User: Here is a glycosyltransferase 2-like domain-containing protein from the Microgenomates group, with an 82-residue minibinder.

Target: MDFTLILPCYNESEHLVASIEFIFRVLRLSRFTYEVLLIDDASTDGTQKIIAKVIRRYQNVRAFYHKQNMGRGFTVSEGIRLARSKIVGYIDVDCEVSPVYIPLFVDTIMQNHADIVVAHRFYLFHINFRSIIRTISSRLYAWLVDLLLPMPIGDTEAGYKFFNRRKIIGILDITEDRRWFWDTEILARSKGRLIVQEIPVFYSRNLNKTSTVHLVRDSIKHLVSLIAYRMKFI

Starting design: MEPFFSEEAFRELMALALANLSLRGREAAAVVEAYREMYDVAYRNSTGRLSSKEALEEARRVQRKYRKPLEALARRYLRRRR

Here is the predicted structure of the unmutated complex.
């Protein structure tokens, strides 16, 4: 198999059916061989029932279910260790970054241009008021990350990353965060050890999403994790 | 695009993406064109034809090129939802 795709899931029932259809259409139309790992992080909505249907309907799919919420970082790390392929990656199942870019990311690693390939997100639509708030918050966070952990990577938080599996395992062994800071931590720990390449992609905010309720709380958690990480190495 | 998807396959994938947004006609064409240009930048970067710096500069150019038409589309989409 050319690559493993990890789909971390937590309360995704609103969009998962459509997203899975789109993802698998891309995978089947691509020329790469693949496996898919669906890892449910103890969802409390209908997500697990949808996953059960997916494993019956699609080939090359494995599903794993956590008994309790373990966090995004734990979930993706678990998927990387469970992967059977030399190339492994994860994407956010909301498909705000389209799965059409997957073959480009896989090929970049396969051709040895990079050890890690990450999406650099460019907004497709800009006008939604909630989209503007999220844009400002994302830019402030990126500025803080660059200030505290200067890296030559402009977008460290994209949920769209592919890895050389063997090379990233050593990074995973020393990565401590289990949640959302994990996306930044793995890149910070790869600095000077692995070649990271950014690829520009359009980011299409789901205009039907209405929740910004966790924005402040999540930003505080990320900032706390970022400061804690910085204090360990300076 | 053709190294990983046939031209027909890419059109089908774009049609699927557009169906989820309920876009038609000129609205659909603008989104398809924006996606096609960004995908081309990403492809040239992935093959080494553009450096990371060059690719980000080209991506900003594509985003600016389509900013106004796509902003107009987003406003119309949000009004139809209301």
């Amino acid at each position: 198999m050319d690559f493993t795709l990890i789909l971390p899931c937590y309360n995704e029932s609103e969009h998962l059916v459509a997203s899975i259809e789109f993802i698998f259409r891309v995978l089947r139309l691509s020329r790469f061989t693949y496996e898919v790992l669906l890892i449910d992080d103890a969802s409390t909505d209908g997500t697990q029932k949808i996953i059960a249907k997916v494993i019956r309907r699609y080939q090359n799919v494995r599903a794993f279910y956590h008994k309790q919420n373990m966090g995004r970082g734990f979930t993706v790390s678990e998927g990387i260790r469970l992967a059977r392929s030399k190339i492994v990656g994860y994407i956010d199942v909301d498909c705000e970054v389209s799965p059409v870019y997957i073959p480009l990311f896989v090929d970049t690693i396969m051709q040895n241009h990079a050890d890690i390939v990450v999406a650099h997100r460019f907004y497709l639509f800009h006008i939604n008021f909630r989209s503007i708030i999220r844009t400002i918050s994302s830019r402030l966070y990126a500025w803080l990350v660059d200030l505290l952990l200067p890296m030559p990577i402009g977008d460290t938080e994209a949920g769209y990353k592919f890895f050389n599996r063997r090379k990233i395992i050593g990074i995973l062994d020393i990565t401590e965060d289990r949640r959302w800071f994990w996306d930044t931590e793995i890149l910070a720990r790869s600095k000077g050890r692995l070649i990271v390449q950014e690829i520009p992609v359009f980011y299409s905010r789901n205009l039907n999403k209405t929740s910004t309720v966790h924005l402040v709380r999540d930003s505080i958690k990320h900032l706390v994790s970022l400061i804690a990480y910085r204090m360990k190495f300076i | 695009m053709e190294p990983f998807f046939s031209e027909e396959a890419f059109r089908e994938l774009m049609a699927l993406a557009l169906a989820n947004l309920s876009l038609r006609g000129r609205e659909a064409a603008a989104v398809v064109e924006a996606y096609r240009e960004m995908y081309d930048v990403a492809y040239r970067n992935s093959t080494g034809r553009l450096s990371s710096k060059e690719a980000l500069e080209e991506a900003r150019r594509v985003q600016r090129k389509y900013r106004k038409p796509l902003e107009a589309l987003a406003r119309r989409y949000l009004r139809r939802r209301r």

How does the binder sit?

Expert: Its Phe4 and Phe5, in the opening loop, and Leu13, in helix 1, cover a largely hydrophobic patch on the target's helices. Helix 2 lies across target Tyr101, Leu104, Pro200 and Phe202, while helix 3 follows the target from His120 to Ile127 and reaches Asn208. These structures and all the binding effects are computed predictions, not measurements.

User: Binder Ser46, in helix 2, only grazes target Leu104, Thr108, His113, Gln197 and Ile199. Does Ser46Leu improve recognition of the target?

Expert: No, predicted recognition is about the same, so the edit is not kept. Leucine settles against target Leu104, Thr108 and His113, but other binder residues lose contacts with target Val100 and Tyr101, which may offset the gain.

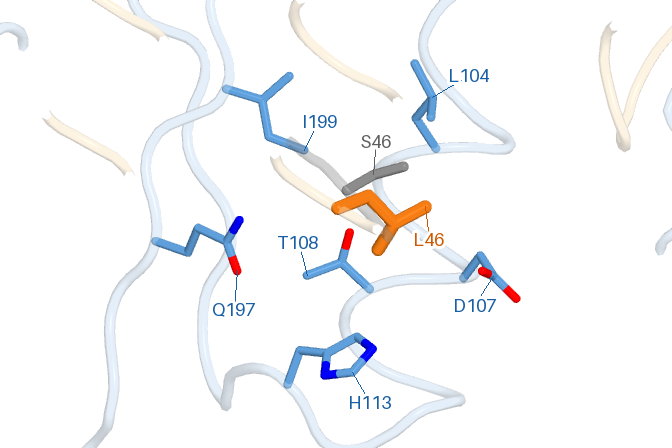
Ser46Leu, with the old side chain gray, the new one orange and target residues, including Leu104, Thr108 and His113, blue. Each close-up shows one of several predicted models, with close polar atoms joined by dashes; the text counts only contacts that most of the models share.

User: Binder Ala34, in helix 2, rests on target Phe202. Would Ala34Trp compromise the binder's hold?

Expert: Yes, the predicted hold is far weaker. Tryptophan still meets target Phe202, but binder Val62 loses that ring and binder Tyr35 leaves target Leu124. The bulky indole probably disturbs its neighbours' fit.

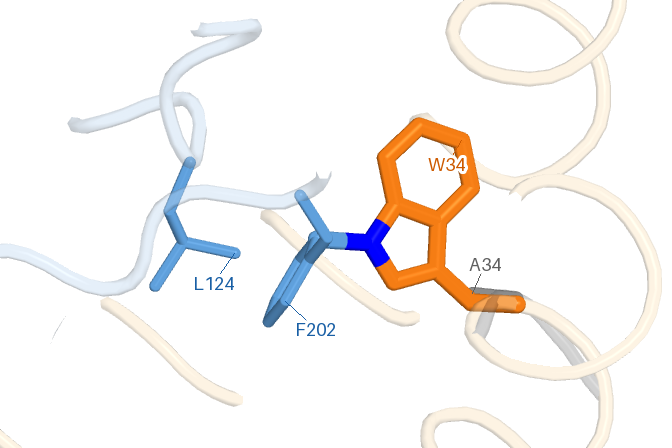
Ala34Trp beside target Leu124 and Phe202.

User: How would you characterise the impact of Ala34Ile, at that same contact, on the bound state?

Expert: The bound state is predicted to be destabilised. Isoleucine hardly meets target Phe202, and binder Met38 loses target Pro200 and Val201. Both larger replacements suggest that space is tight here, and alanine stays.

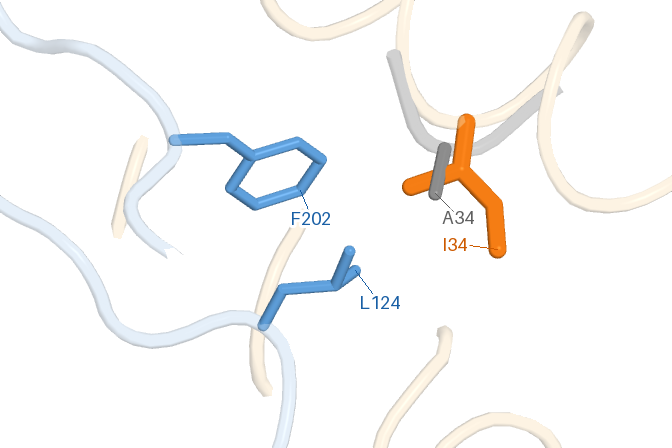
Ala34Ile beside target Leu124 and Phe202.

User: Binder Ala42, further along helix 2, touches target Tyr101. If Ala42Leu were the only difference from the best design so far, would binding remain the same?

Expert: No, it is predicted to fall sharply. No reliable bound arrangement emerges, so the new contacts are unknown. Leucine may simply be too large where the helix approaches the target.

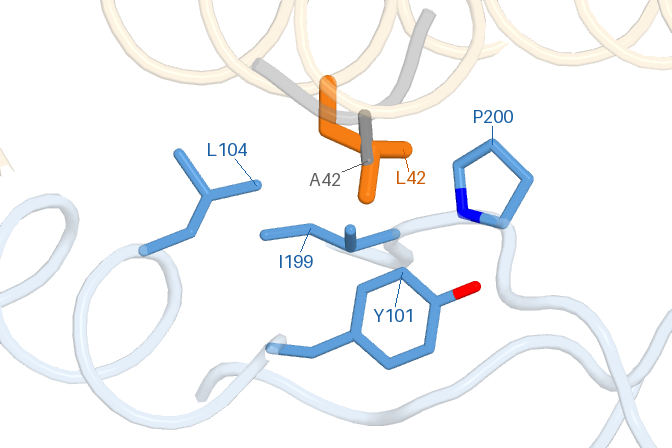
Ala42Leu with target Tyr101, Leu104, Ile199 and Pro200.

User: Binder Tyr43, also in helix 2, leans on target Leu104. Assess whether Tyr43Arg is likely to gain or lose affinity.

Expert: Likely neither; computed affinity holds, and tyrosine stays. Arginine also lies against target Leu104, perhaps because its hydrocarbon stem can stand in for the ring.

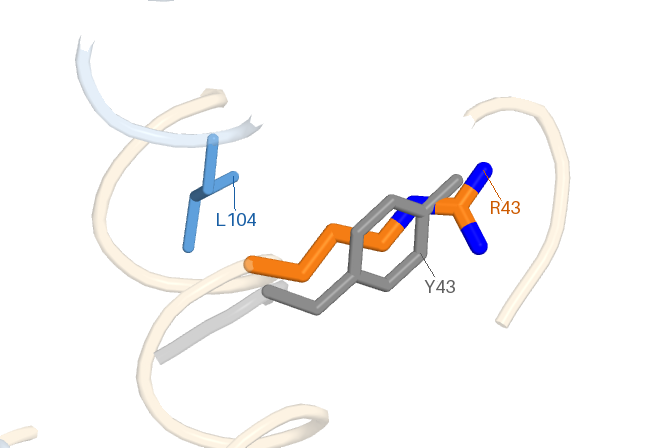
Tyr43Arg beside target Leu104.

User: In helix 2, binder Asn45 touches target Pro200, and its backbone hydrogen-bonds to target Gln197. Would Asn45Ser make the binder better?

Expert: Probably not; predicted binding looks unchanged. Serine keeps the backbone bond and adds a side-chain bond to target Gln197, but gives up Pro200. New hydrogen bonds often gain little because they replace bonds to water, which may apply here. The edit is set aside.

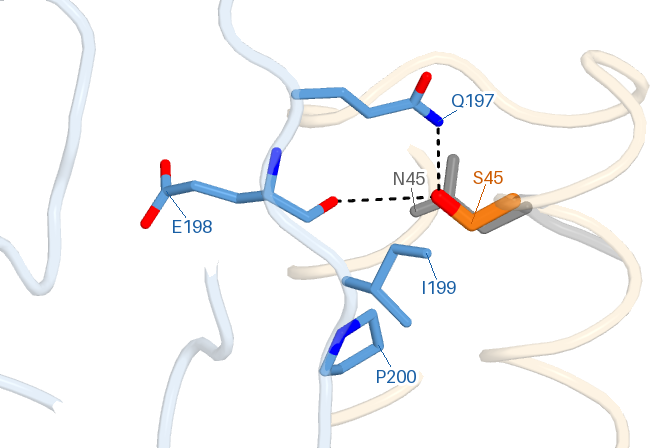
Asn45Ser with the target strand from Gln197 to Pro200.

User: Binder Phe5, in the opening loop, contacts target Val26, Leu29, Ser30, Val100 and Pro103. Does Phe5Val improve recognition?

Expert: No, modelled recognition worsens. Valine reaches only target Leu29, suggesting that it takes a large side chain to span this hydrophobic patch. The starting sequence remains the best design so far.

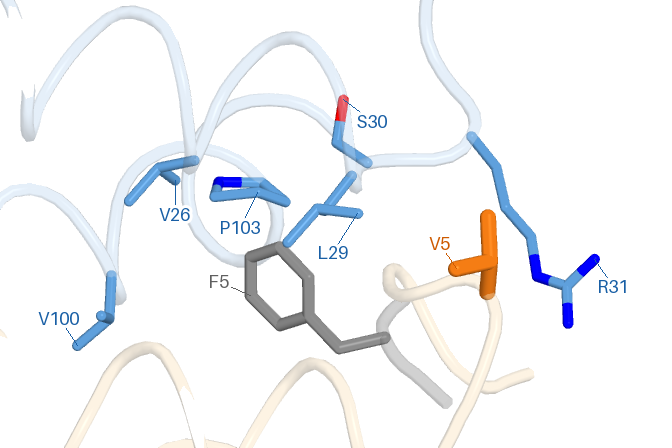
Phe5Val with target Val26, Leu29, Ser30, Val100 and Pro103.

User: Binder Val31, in helix 2, brushes target Leu124, and binder Glu71, in helix 3, rests on target Ile127. Would Val31Phe with Glu71Asp compromise the hold?

Expert: Unlikely; the hold is predicted to tighten, and both edits are carried forward. The new phenylalanine packs against target Leu124. The shorter aspartate keeps target Ile127, contacts His126 and hydrogen-bonds to its backbone. Binder Arg67 and Leu78 also gain target His126 and Leu207, respectively, though a few contacts elsewhere lapse. Better hydrophobic cover or the new bond could be responsible, but neither edit is tested alone.

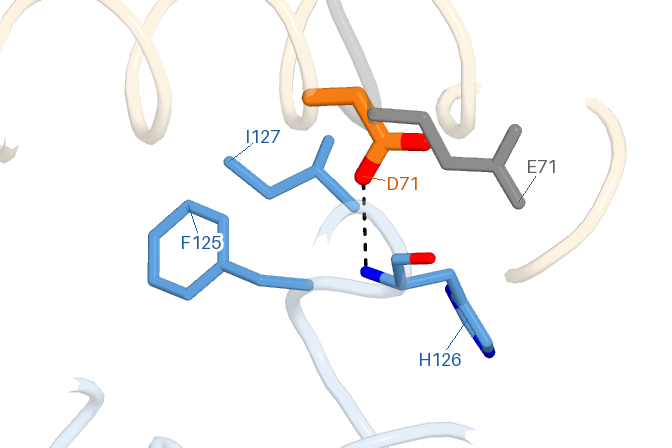
Glu71Asp with target Phe125, His126 and Ile127.

User: Binder Leu78, in helix 3, now touches target Leu207. How would you characterise the impact of Leu78Gly?

Expert: The modelled bound state is destabilised, so leucine stays. Glycine makes no lasting target contact, and binder Arg67 loses target His126. Both the missing side chain and glycine's tendency to loosen helices could contribute.

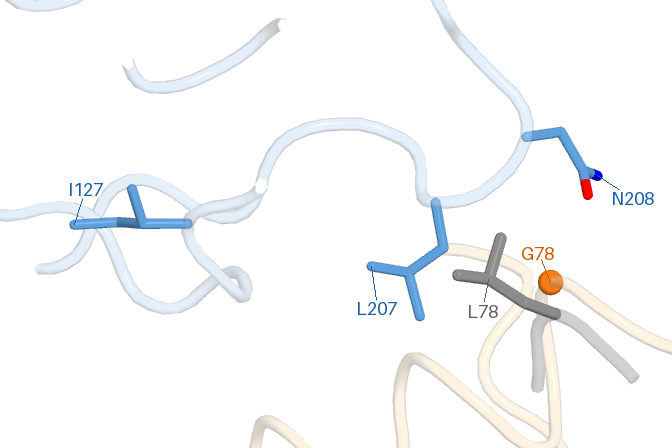
Leu78Gly with target Ile127, Leu207 and Asn208.

User: Binder Leu56, in helix 3, lies against target His120 and Phe122. With Leu56Thr as the only difference, would binding remain the same?

Expert: No, it is predicted to increase, making this the best design so far. Threonine keeps only target Phe122. Binder Leu23 gains target Phe125, while binder Met38 and Ala59 lose target Phe122 and Pro200, respectively. A smaller, more polar residue may let the binder settle differently, but the contacts do not clearly explain the gain.

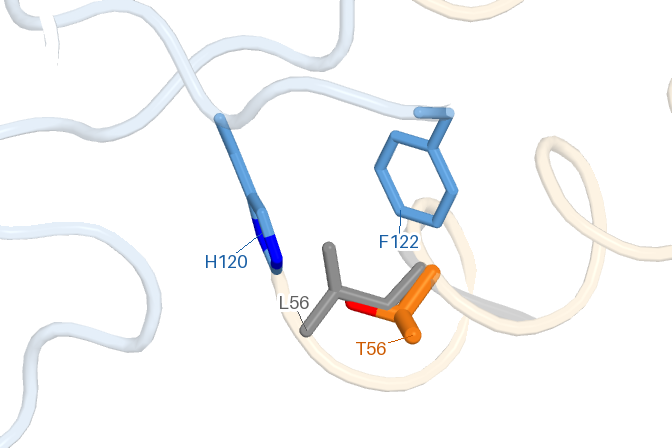
Leu56Thr beside target His120 and Phe122.

User: Next door, binder Ala55 sits on target Pro200. Assess whether Ala55Ser is likely to gain or lose affinity.

Expert: Affinity is expected to hold steady, and alanine stays. Serine only skims target Pro200, while binder Asn45 gains a hydrogen bond to the backbone of target Glu198. These small changes may cancel.

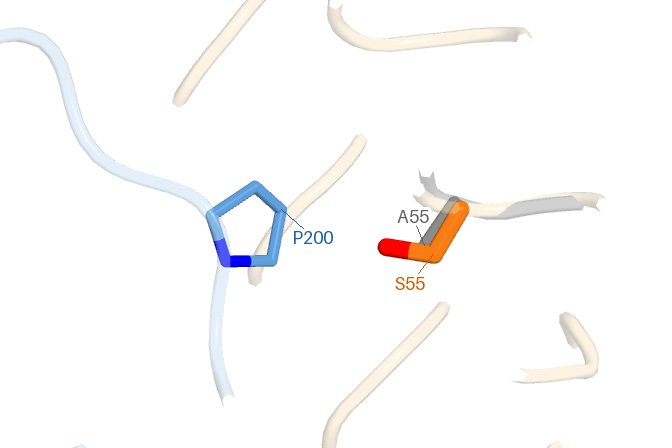
Ala55Ser beside target Pro200.

User: Binder Tyr39, in helix 2, contacts target Val100 and Tyr101 and hydrogen-bonds to that valine's backbone. Binder Ala74, in helix 3, touches target Phe125 and Ile127. Would Tyr39Phe with Ala74Tyr make the binder better?

Expert: Probably not; the prediction is about level, and neither edit is kept. Phenylalanine, lacking the hydroxyl, loses the bond and trades target Val100 for Leu104. The new tyrosine keeps alanine's partners, adds target Asn128 and Leu207, and hydrogen-bonds to the asparagine. The edits might offset each other, or each might matter little.

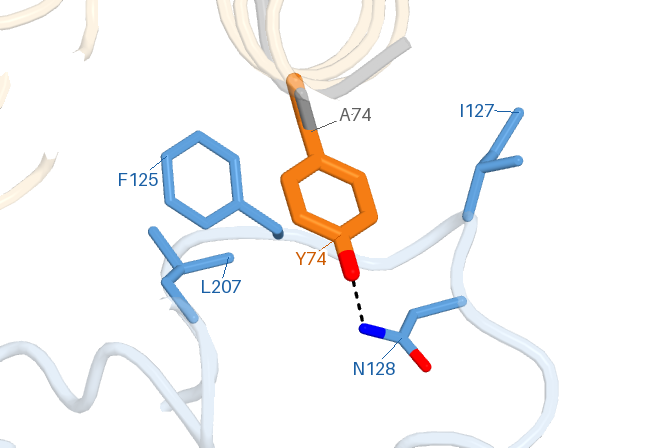
Ala74Tyr with target Phe125, Ile127, Asn128 and Leu207.

User: Binder Asn20, in helix 1, grazes target Ala18 and Phe22. Binder Arg60, in helix 3, rests on target Phe122, near the like charge of target Arg139. Does Asn20Pro with Arg60Glu improve recognition?

Expert: No, predicted recognition worsens, and both are dropped. Glutamate keeps target Phe122 and removes the pairing of positive charges, but proline has no stable target contact, and binder Leu23 loses target Phe125. Proline may distort helix 1 and the following loop, though the effects of the two edits cannot be separated.

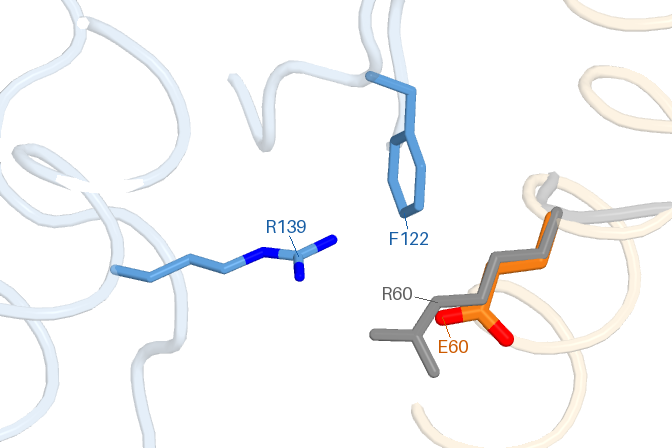
Arg60Glu with target Phe122 and Arg139.

User: Binder Ala17, in helix 1, meets target Phe22. Would Ala17Gly compromise the hold?

Expert: Yes, a weaker hold is predicted. Glycine scarcely reaches the ring, and the backbone of binder Pro3 loses its hydrogen bond to target Arg31. Alanine stays; its methyl probably supports both the packing and the helix.

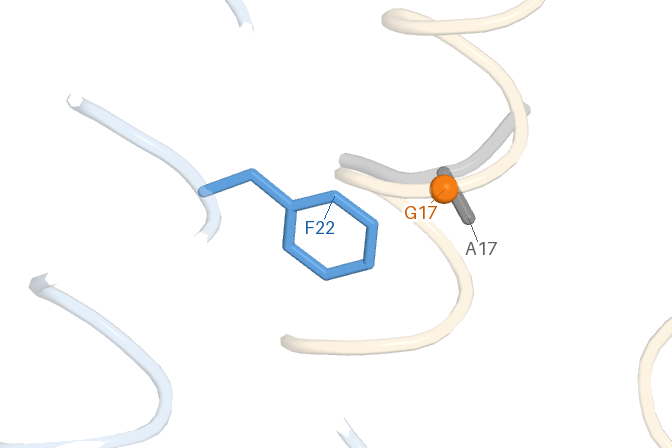
Ala17Gly beside target Phe22.

User: Return to binder Tyr39, which touches target Val100 and Tyr101 and bonds to the valine's backbone. How does Tyr39Phe alone affect the bound state?

Expert: Its computed stability is essentially unaltered, so tyrosine stays. Phenylalanine again lies against target Tyr101 and Leu104 without the hydrogen bond. The hydroxyl seems dispensable, which suggests that Ala74Tyr had little loss to offset in the earlier pair.

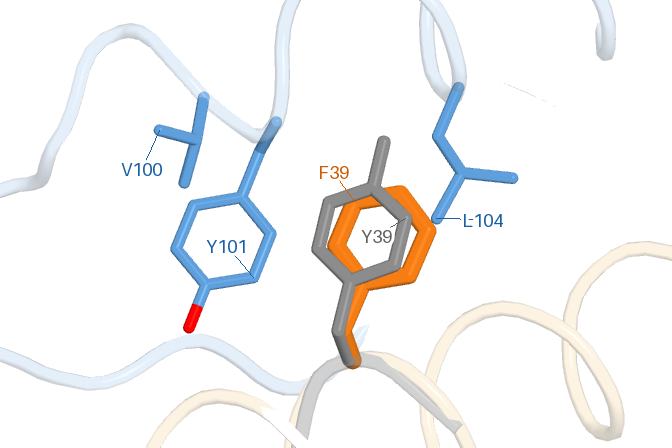
Tyr39Phe with target Val100, Tyr101 and Leu104.

User: In helix 3, binder Gln63 contacts target Phe122 and His126 and hydrogen-bonds to the backbone of target Tyr123. Binder Ala74 still touches target Phe125 and Ile127. If Gln63Arg and Ala74Tyr were the only differences from the best design so far, would binding remain the same?

Expert: Yes, it is predicted to stay about the same, and neither is kept. Arginine preserves glutamine's contacts, adds packing against target Tyr123 and bonds through its own backbone to target His126. Tyrosine adds target Leu207, while binder Arg60 loses target Phe122. The existing residues may already supply most of what this surface rewards.

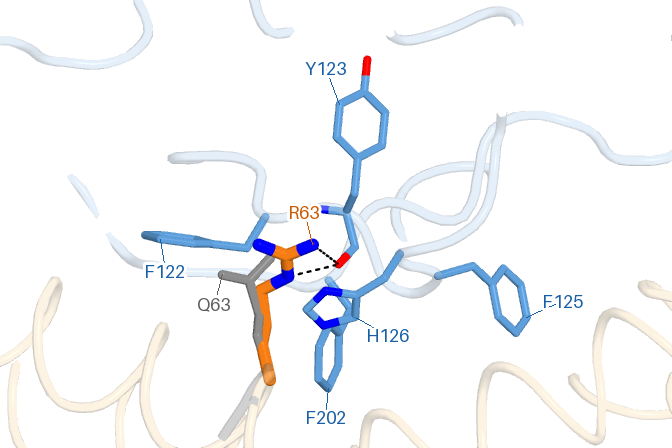
Gln63Arg with target Phe122, Tyr123 and His126.

User: Which design is best overall?

Expert: The one carrying Val31Phe, Leu56Thr and Glu71Asp. It is predicted to bind far better than the start, with a confidently modelled interface.

Final design: MEPFFSEEAFRELMALALANLSLRGREAAAFVEAYREMYDVAYRNSTGRLSSKEATEEARRVQRKYRKPLDALARRYLRRRR

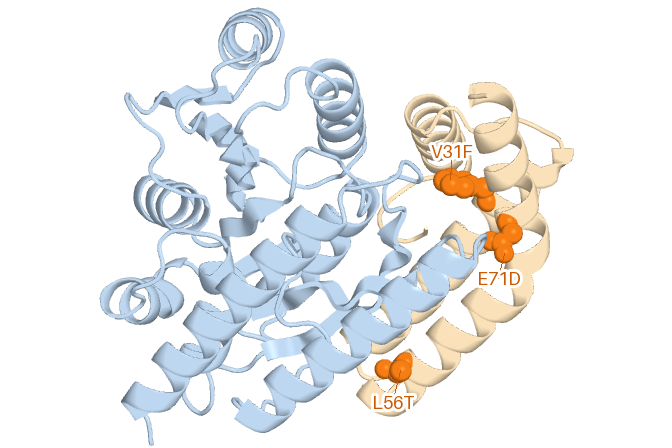
The whole final complex, with the target pale blue, the binder pale orange and side chains that differ from the start as orange spheres.

User: What does this target want from a binder?

Expert: The predictions favour hydrophobic side chains sized to their sites. Binder Phe5 covers the target's helical patch alongside Phe4 and Leu13, and binder Leu78 serves the area around target Ile127 and Leu207. Alanine suits the close approaches at binder positions 17, 34 and 42, which face target Phe22, Phe202 and Pro200, respectively, in the final design.

They also favour binder Thr56 over leucine beside target Phe122 and, as a pair, binder Phe31 on target Leu124 and binder Asp71 bonded to the backbone of target His126. Binder positions 39, 43, 45, 46, 55, 63 and 74 tolerate the replacements tried without clear benefit, so extra contacts alone are a poor guide.

The predictions argue against enlarging binder Ala34 or Ala42, shrinking Phe5, putting glycine at positions 17 or 78, and combining Asn20Pro with Arg60Glu.